# A minibinder at the strand edge of an N-acetyltransferase

The target is an N-acetyltransferase from Eubacteriales, or possibly one domain of it: MIRKLNENEINRVMKIWKEATIKAHDFIPEKYWIENYSIVKEEYIPKSETYVYLEESDIKGFISVINGEYIGALFIDVSCQGKGIGRKLIDYVRNIYNKLSLSVYKDNENAVNFYKKIGFQVKCEKIDKQTHKFEYIMVDKIL

The starting design is a minibinder of 64 residues: MSDDELVVVYEFDPKDLFEPSTQRNIRLLYRRLEELRENHKEYEFYIRIEYKDGLLYFKIWRRR

Backbone model:
């Protein structure tokens, strides 16, 4: 089941975000993600449209879309990864929004491969000002 | 430039041009340029610097 996030559920998605993002980004110091926790909780999530995937009334993943076009977050509970939940969340927002884009760190090979397999294409690279790491800017190719 | 493709971009505030972190990222961009030229010899790669909406953009473009 996928639905919009309720505001009283923000702490649950922040737990998923924190654990999953740190695990996925071992090439970036954990301190960076901890220092950004408050901004993600207080600025990015509230200013986005966030959808949650539920299994047995428990949130197992979420996706956040900014301005109807940019996927700012896609995170799956680390205990539930590899079960196709990410694909289901992407397909859900594909039915709502026309053209989606995202940024993903080049060194996050699992995520890059995931997005390529489901139809996103690399548009270009950018350098992240704070982390000094290269990111791919990817766009959804579905016509 | 309708045939040329954007490959890499680094944008920053001009007031930060001489900050060490900005200079580090510019060096990373030029290193990426050399890497692209070595690994993709079917293209020409070049840098263009643009100023737009108060920001500086260092862009790597490619053409055949």
């Amino acid at each position: 089941m996928i639905r919009k996030l309720n505001e009283n559920e923000i702490n649950r998605v922040m737990k998923i975000w924190k654990e999953a993002t740190i695990k996925a980004h071992d090439f970036i110091p954990e301190k960076y993600w901890i220092e950004n926790y408050s901004i993600v909780k207080e600025e990015y999530i509230p200013k986005s449209e966030t959808y949650v995937y539920l299994e047995e009334s428990d949130i197992k993943g979420f996706i956040s879309v900014i301005n109807g076009e940019y996927i700012g977050a896609l995170f799956i509970d680390v205990s539930c990864q590899g079960k196709g939940i990410g694909r289901k969340l992407i397909d859900y927002v594909r039915n709502i929004y026309n053209k989606l884009s995202l940024s993903v760190y080049k060194d996050n090979e699992n995520a890059v491969n995931f997005y390529k397999k489901i139809g996103f294409q690399v548009k270009c690279e950018k350098i992240d000002k704070q982390t000094h790491k290269f990111e791919y800017i990817m766009v959804d190719k579905i016509l | 430039m309708s045939d040329d493709e954007l490959v890499v971009v680094y944008e920053f505030d001009p007031k930060d041009l001489f900050e060490p972190s900005t200079q580090r990222n510019i060096r990373l961009l030029y290193r990426r340029l050399e890497e692209l030229r070595e690994n993709h010899k079917e293209y020409e790669f070049y840098i263009r610097i643009e100023y737009k909406d108060g920001l500086l953009y260092f862009k790597i473009w490619r053409r055949r």

The site consists of a target strand running from Lys123 to Asp128, the strand residues His132 and Phe134, and the loop residues Lys106 and Lys129. The binder lays its first strand alongside, with backbone hydrogen bonds from Val7 to target Glu125 and from Val9 to target Glu125 and Ile127. Its first helix brings Arg24, Asn25, Leu28, Leu29 and Arg32 over the surface formed by target Ile127, His132 and Phe134. Throughout, residues numbered above 100 belong to the target, and the rest to the binder.

All structures and binding effects described here come from computation, not from measurement. Each variant is made from and compared with the template, meaning the best design up to that point.

## The helix face and its surroundings

The R63K variant is examined for binding to the target, and the prediction is parity with the template. Position 63 lies on the binder's third strand, where neither arginine nor lysine keeps up a contact with the target. The edit preserves the positive charge, and it is not carried forward.

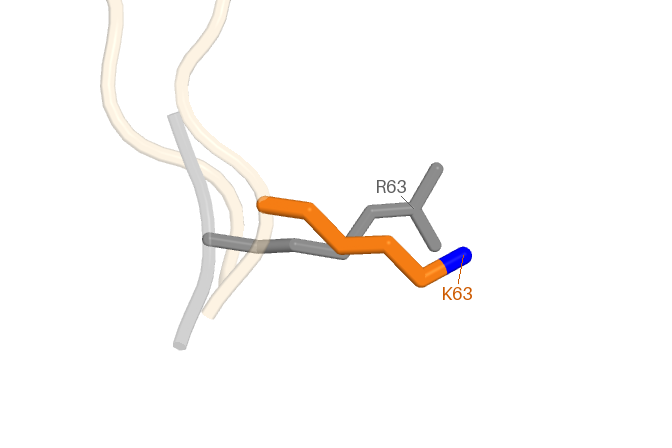
In this view of R63K no target residue is near enough to draw; close-ups show the old side chain in gray, the new one in orange and target residues in blue. Dashes in these pictures mark polar contacts in a single prediction; only those that persist from model to model count as bonds in the text.

For L28T, predicted binding is weakened relative to the template. The binder's Leu28 projects from the helix onto the rings of target His132 and Phe134. With threonine there, the binder cannot be placed reliably. A shorter, more polar side chain probably covers those rings less well, and threonine is also less suited to a helix. Leu28 stays.

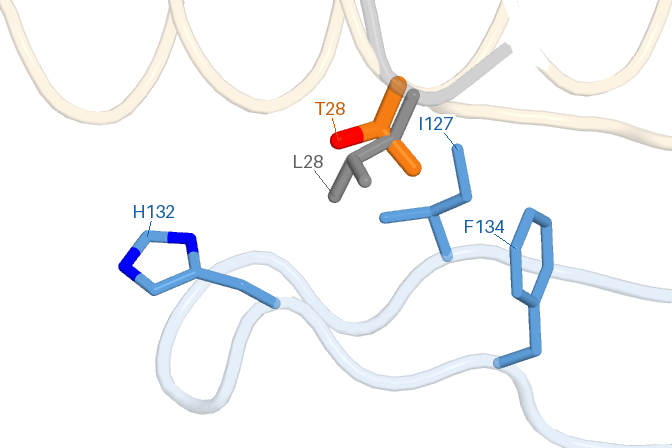
L28T is shown with target Ile127, His132 and Phe134.

After V9N, R24L and R32K together, the binder is expected to hold the target far more loosely than the template does. In the template, Val9 pairs with the target strand and touches Lys126, while Arg24 rests against target His132. Arg32 forms a salt bridge with target Glu125 and lies on Phe134. The variant has no dependable bound structure, and since strand and helix change at once, the loss cannot be assigned to any one edit.

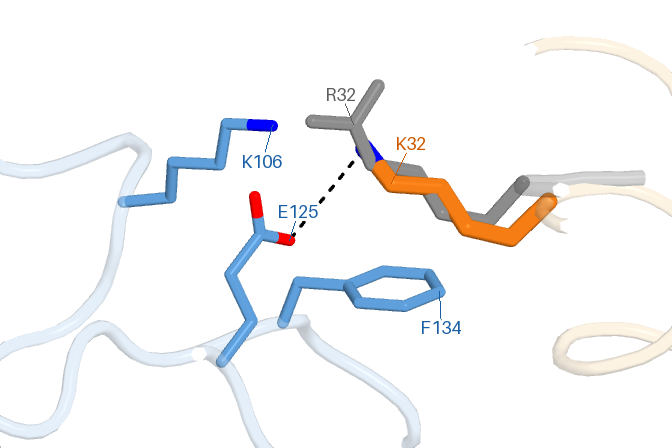
R32K is shown with target Lys106, Glu125 and Phe134.

## The paired strand and the rest of the sheet

The V9T variant's computed affinity appears lower than that of the template. Threonine has nearly the shape of valine, and it keeps the backbone hydrogen bonds to target Glu125 and Ile127 as well as the contact with Lys126. The contacts therefore do not explain the loss. One possibility is that a hydroxyl is a poorer partner than a methyl group for the hydrocarbon stem of the lysine.

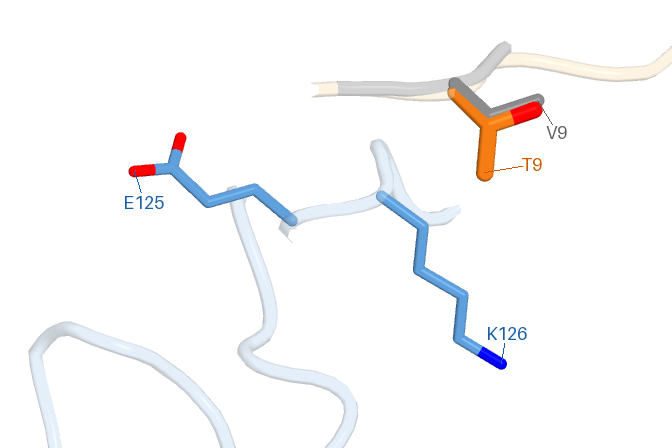
V9T is shown beside target Glu125 and Lys126.

When K59E is examined, the result is a predicted gain in binding over the template. Neither lysine nor glutamate at this position on the binder's third strand has a lasting contact with the target. Reversing the charge might suit a site bearing several lysines, or might favor the binder's own fold, but both ideas are conjecture. K59E enters the template.

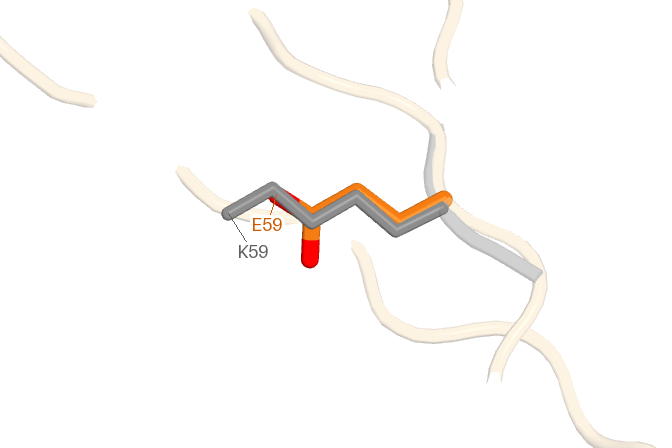
K59E is shown with no target residue close enough to draw.

With V8E, binding is predicted to be greatly weakened relative to the template. The binder's Val8 sits in the middle of the paired strand, against target Glu125 and Phe134. The glutamate variant gives no trustworthy placement. The same arrangement would put a carboxylate next to another carboxylate and an aromatic ring, so repulsion and the cost of burying a charge are likely causes.

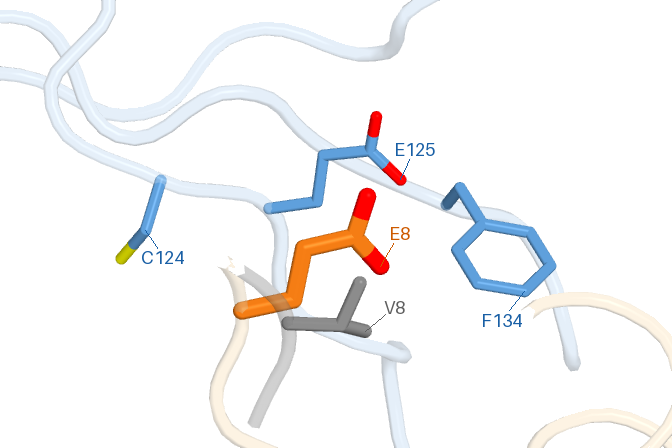
V8E is laid onto the earlier design's pose, with target Cys124, Glu125 and Phe134.

## The nonpolar contacts of helix and strand

After L28V, the modelled binder holds on much more loosely than the template. Valine keeps the contact with target Phe134 but trades His132 for Ile127. Elsewhere, binder Asp16 gains a salt bridge to target Lys129, which does not rescue the variant. Shorter reach may be the difficulty, as with threonine, although the contacts do not show why valine fares worse.

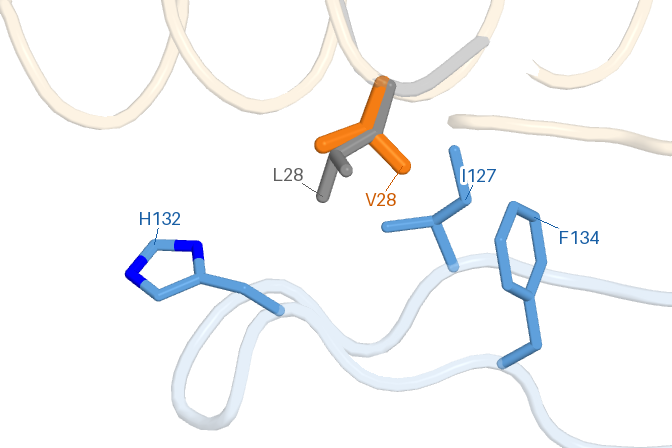
L28V is shown with target Ile127, His132 and Phe134.

The variant combining L6M, E11I and L29M has a far lower predicted affinity than the template. Before the edits, binder Leu6 lies against target Cys124, Glu11 only grazes target Lys129, and Leu29 meets target Ile127. Afterwards the binding arrangement is uncertain. Flexible methionines may fit less snugly than the leucines, or the lost charge may matter, but this variant cannot separate the effects.

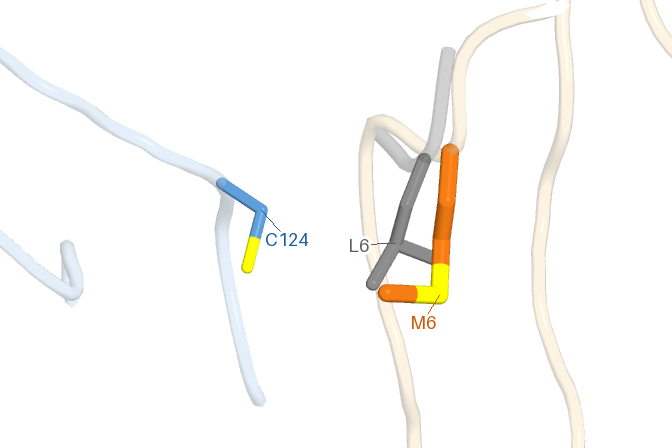
L6M is laid onto the earlier design's pose, beside target Cys124.

For L28M, the computed result is a loss of binding relative to the template. Methionine retains the contacts of leucine with target His132 and Phe134 and adds Ile127, so no missing contact accounts for the outcome. Together with the threonine and valine results, this suggests that the position is sensitive to shape as well as reach. The template keeps leucine.

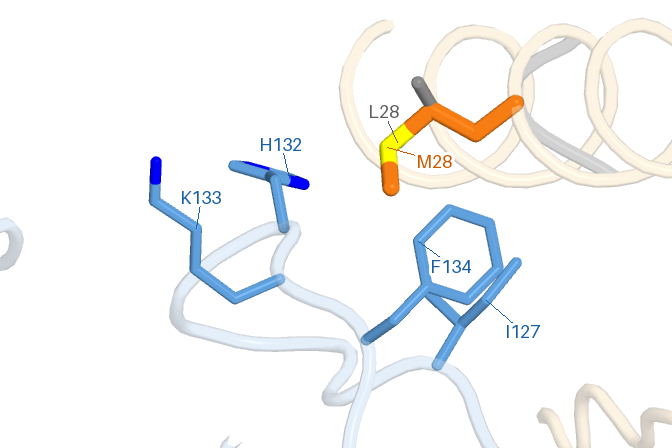
L28M is shown among target Ile127, His132, Lys133 and Phe134.

## The binder's loop and the region around target Ile127

The edit L17D improves predicted binding relative to the template. Position 17 lies in the loop between the binder's first strand and its helix, and neither residue engages the target steadily, so direct contacts offer no explanation. Aspartate may suit the loop better than a hydrophobic side chain does, and like K59E it makes the binder more negative. L17D joins K59E in the template.

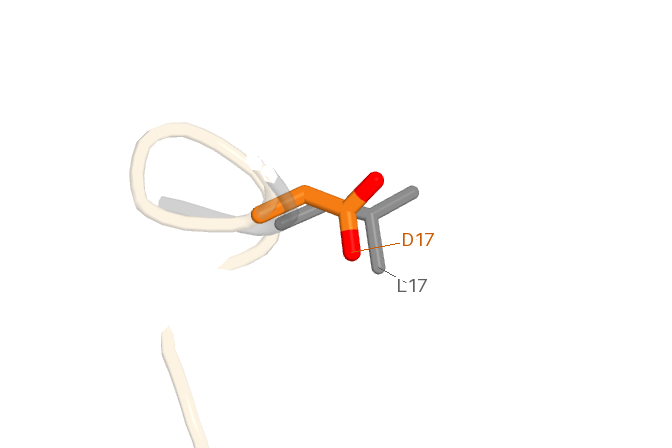
L17D is shown with no target residue within drawing range.

After Y10Q, the binder is predicted to grip the target far more loosely than the template does. Tyr10, on the paired strand, lies against target Ile127 and Lys129 in the current template, whereas glutamine only brushes Ile127. Binder Val8 also loses target Phe134, Val9 loses its backbone hydrogen bond to Ile127, and Asn25 shifts its bond from the backbone of Lys129 to that of Asp128.

A new salt bridge from binder Asp16 to target Lys129 and a new contact from Leu28 to target Ile127 do not compensate. The broad aromatic ring probably helps to seat this end of the strand.

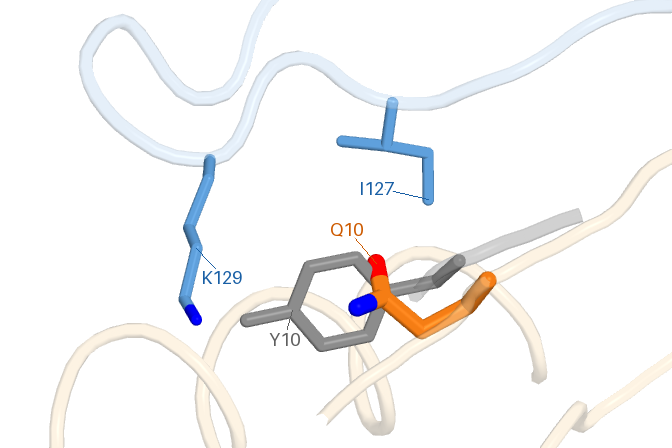
Y10Q is shown with target Ile127 and Lys129.

The N25S variant's modelled affinity appears much lower than the template's. From the binder's helix, Asn25 touches target Ile127 and forms hydrogen bonds with His132 and the backbone of Lys129. Serine keeps only the bond to His132. In addition, binder Ser21 loses its hydrogen bond to the Lys129 backbone, and Val8 parts from target Phe134. The amide seems to span the target's strand and loop in a way that a short hydroxyl side chain cannot.

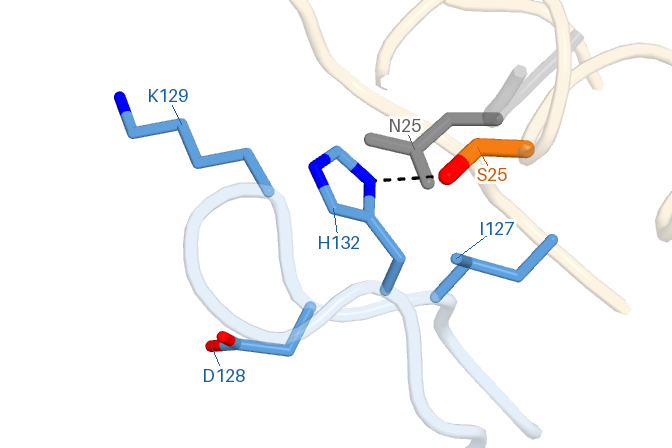
N25S is shown with target Ile127, Asp128, Lys129 and His132.

## The surface around target Glu125 and Phe134

Examined together, L6E, L29F and R32K give a large predicted loss relative to the template. The original binder residues meet target Cys124, Ile127, and the pair Glu125 and Phe134, respectively. No convincing complex emerges for the variant. A charge at a nonpolar contact, a bulkier ring and a shorter basic side chain could each contribute.

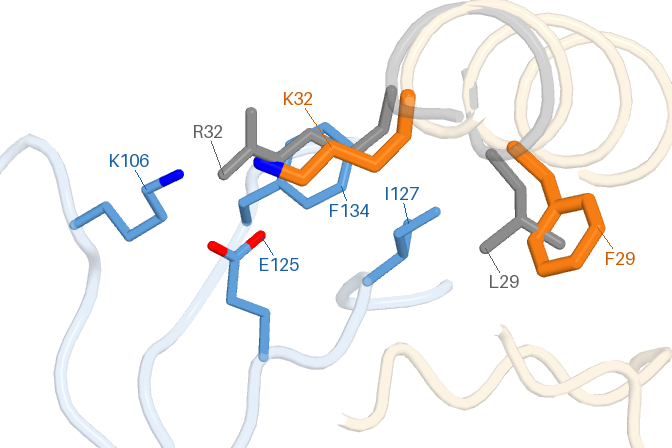
R32K and L29F are laid onto the earlier design's pose, with target Lys106, Glu125, Ile127 and Phe134.

For R32L, computed binding is sharply weakened relative to the template. The binder's Arg32 forms its salt bridge with target Glu125 and covers Phe134, while lying close to the like charge of Lys106. Leucine would remove that repulsion but cannot form the salt bridge, and the variant's position on the target is unresolved. By inference, the favorable contacts of arginine outweigh the cost of the nearby lysine.

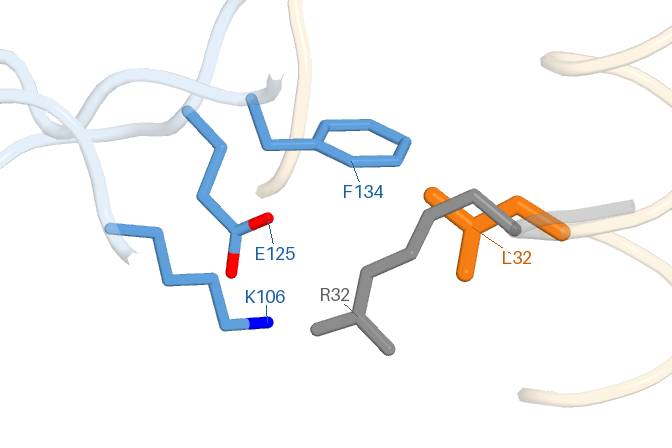
R32L is shown with target Lys106, Glu125 and Phe134.

After R32K alone, the binder is expected to hold on far more loosely than the template does. Lysine preserves the charge, yet it too leaves the binder without a reliable placement. The longer reach and flat guanidinium group of arginine may be what allows it to engage target Glu125 and Phe134 at once. This edit could be enough to explain the losses of both earlier combinations that contain it, though that does not show their other edits to be harmless.

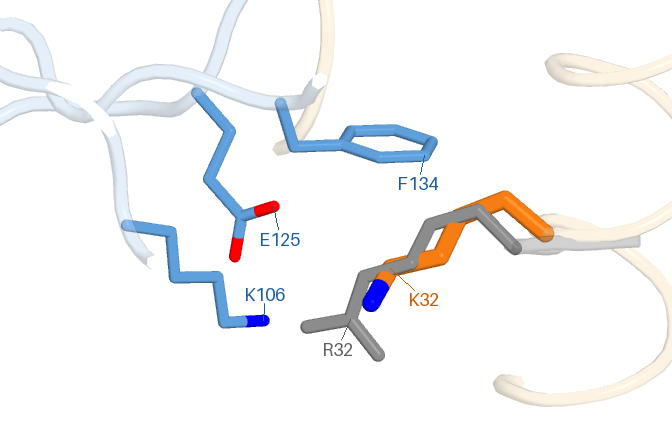
R32K is shown beside target Lys106, Glu125 and Phe134.

## Across the strand, helix and loops

The predicted affinity of the variant with V9I, R24E and L28I seems about the same as that of the template. Binder Ile9 keeps the strand pairing and the contact with target Lys126. Glu24 stays against target His132 and adds a hydrogen bond to it, while Ile28 keeps target Phe134 and exchanges His132 for Ile127.

The same exchange accompanies a large loss in L28V. The greater bulk of isoleucine or the accompanying edits may make the difference here, but none is tested alone. The template is unchanged.

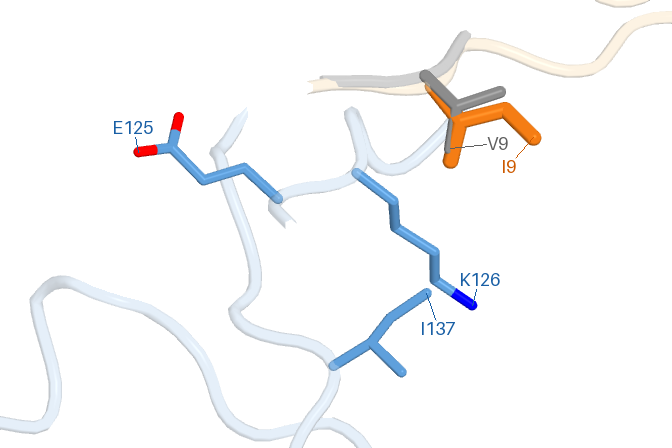
V9I is shown with target Glu125, Lys126 and Ile137.

For D3N, D16K and F18S together, the result is a computed gain in binding over the template. All three lie in binder loops and have no persistent target contact before or after. The change appears at binder Asp17, introduced earlier, which now rests against target Lys129 and forms a salt bridge with it. Replacing its neighbors may reposition the loop, although no single edit can take the credit. All three enter the template.

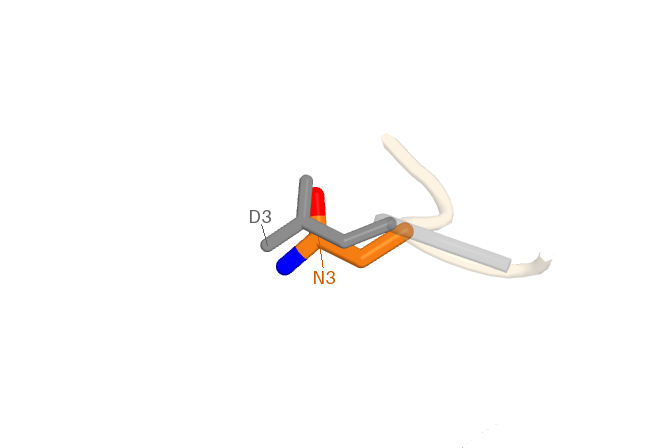
D3N is shown with no target residue near enough to draw.

With L6D, predicted binding is much weaker than that of the template. The binder's Leu6 covers target Cys124 at one end of the paired strand, and the aspartate variant has no well-defined bound position. Aspartate is short, charged and poorly suited to strands, so it may compromise both this nonpolar contact and the adjacent pairing. The edit is not kept.

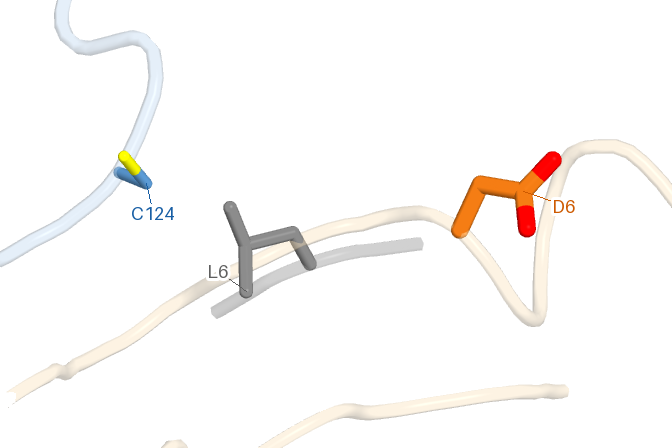
L6D is laid onto the earlier design's pose, beside target Cys124.

## The interface as a whole

The best design overall carries D3N, D16K, L17D, F18S and K59E: MSNDELVVVYEFDPKKDSEPSTQRNIRLLYRRLEELRENHKEYEFYIRIEYKDGLLYFEIWRRR

Its predicted binding is far better than that of the starting design, and its interface is modelled with confidence. Every binder residue of the original interface is retained. The added contacts center on target Lys129, whose backbone forms hydrogen bonds with binder Ser21 and Asn25, and which also meets Tyr10 and Asp17.

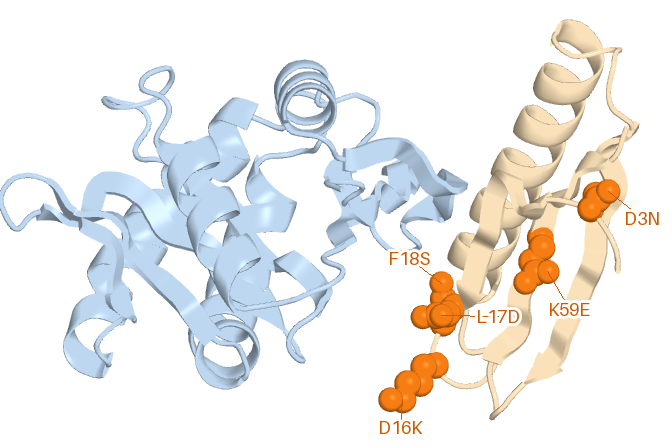
The final complex is shown with the target in pale blue, the binder in pale orange and the side chains that differ from the start as orange spheres.

The predictions favor a binder that pairs a strand with target Glu125 and Ile127 through the backbone of positions 7 and 9. Along that strand they favor leucine at 6 against target Cys124, valine at 8 against Phe134, a branched nonpolar residue at 9 beside Lys126, and tyrosine at 10 over Ile127 and Lys129. On the helix they favor asparagine at 25 for its hydrogen bonds, leucine at 28 for target His132 and Phe134, and arginine at 32 for Glu125 and Phe134. Binder Arg24 and Leu29 complete this face, but they are edited only in combinations, so their requirements are less certain.

The changes to avoid, by the same predictions, are acidic residues at binder positions 6 and 8, polar replacements at 9, glutamine at 10, serine at 25, and lysine or leucine at 32. Threonine, valine and methionine are each disfavored at 28. The predicted gains come from outside this core, with glutamate at 59 and a more polar loop that presents Asp17 to target Lys129.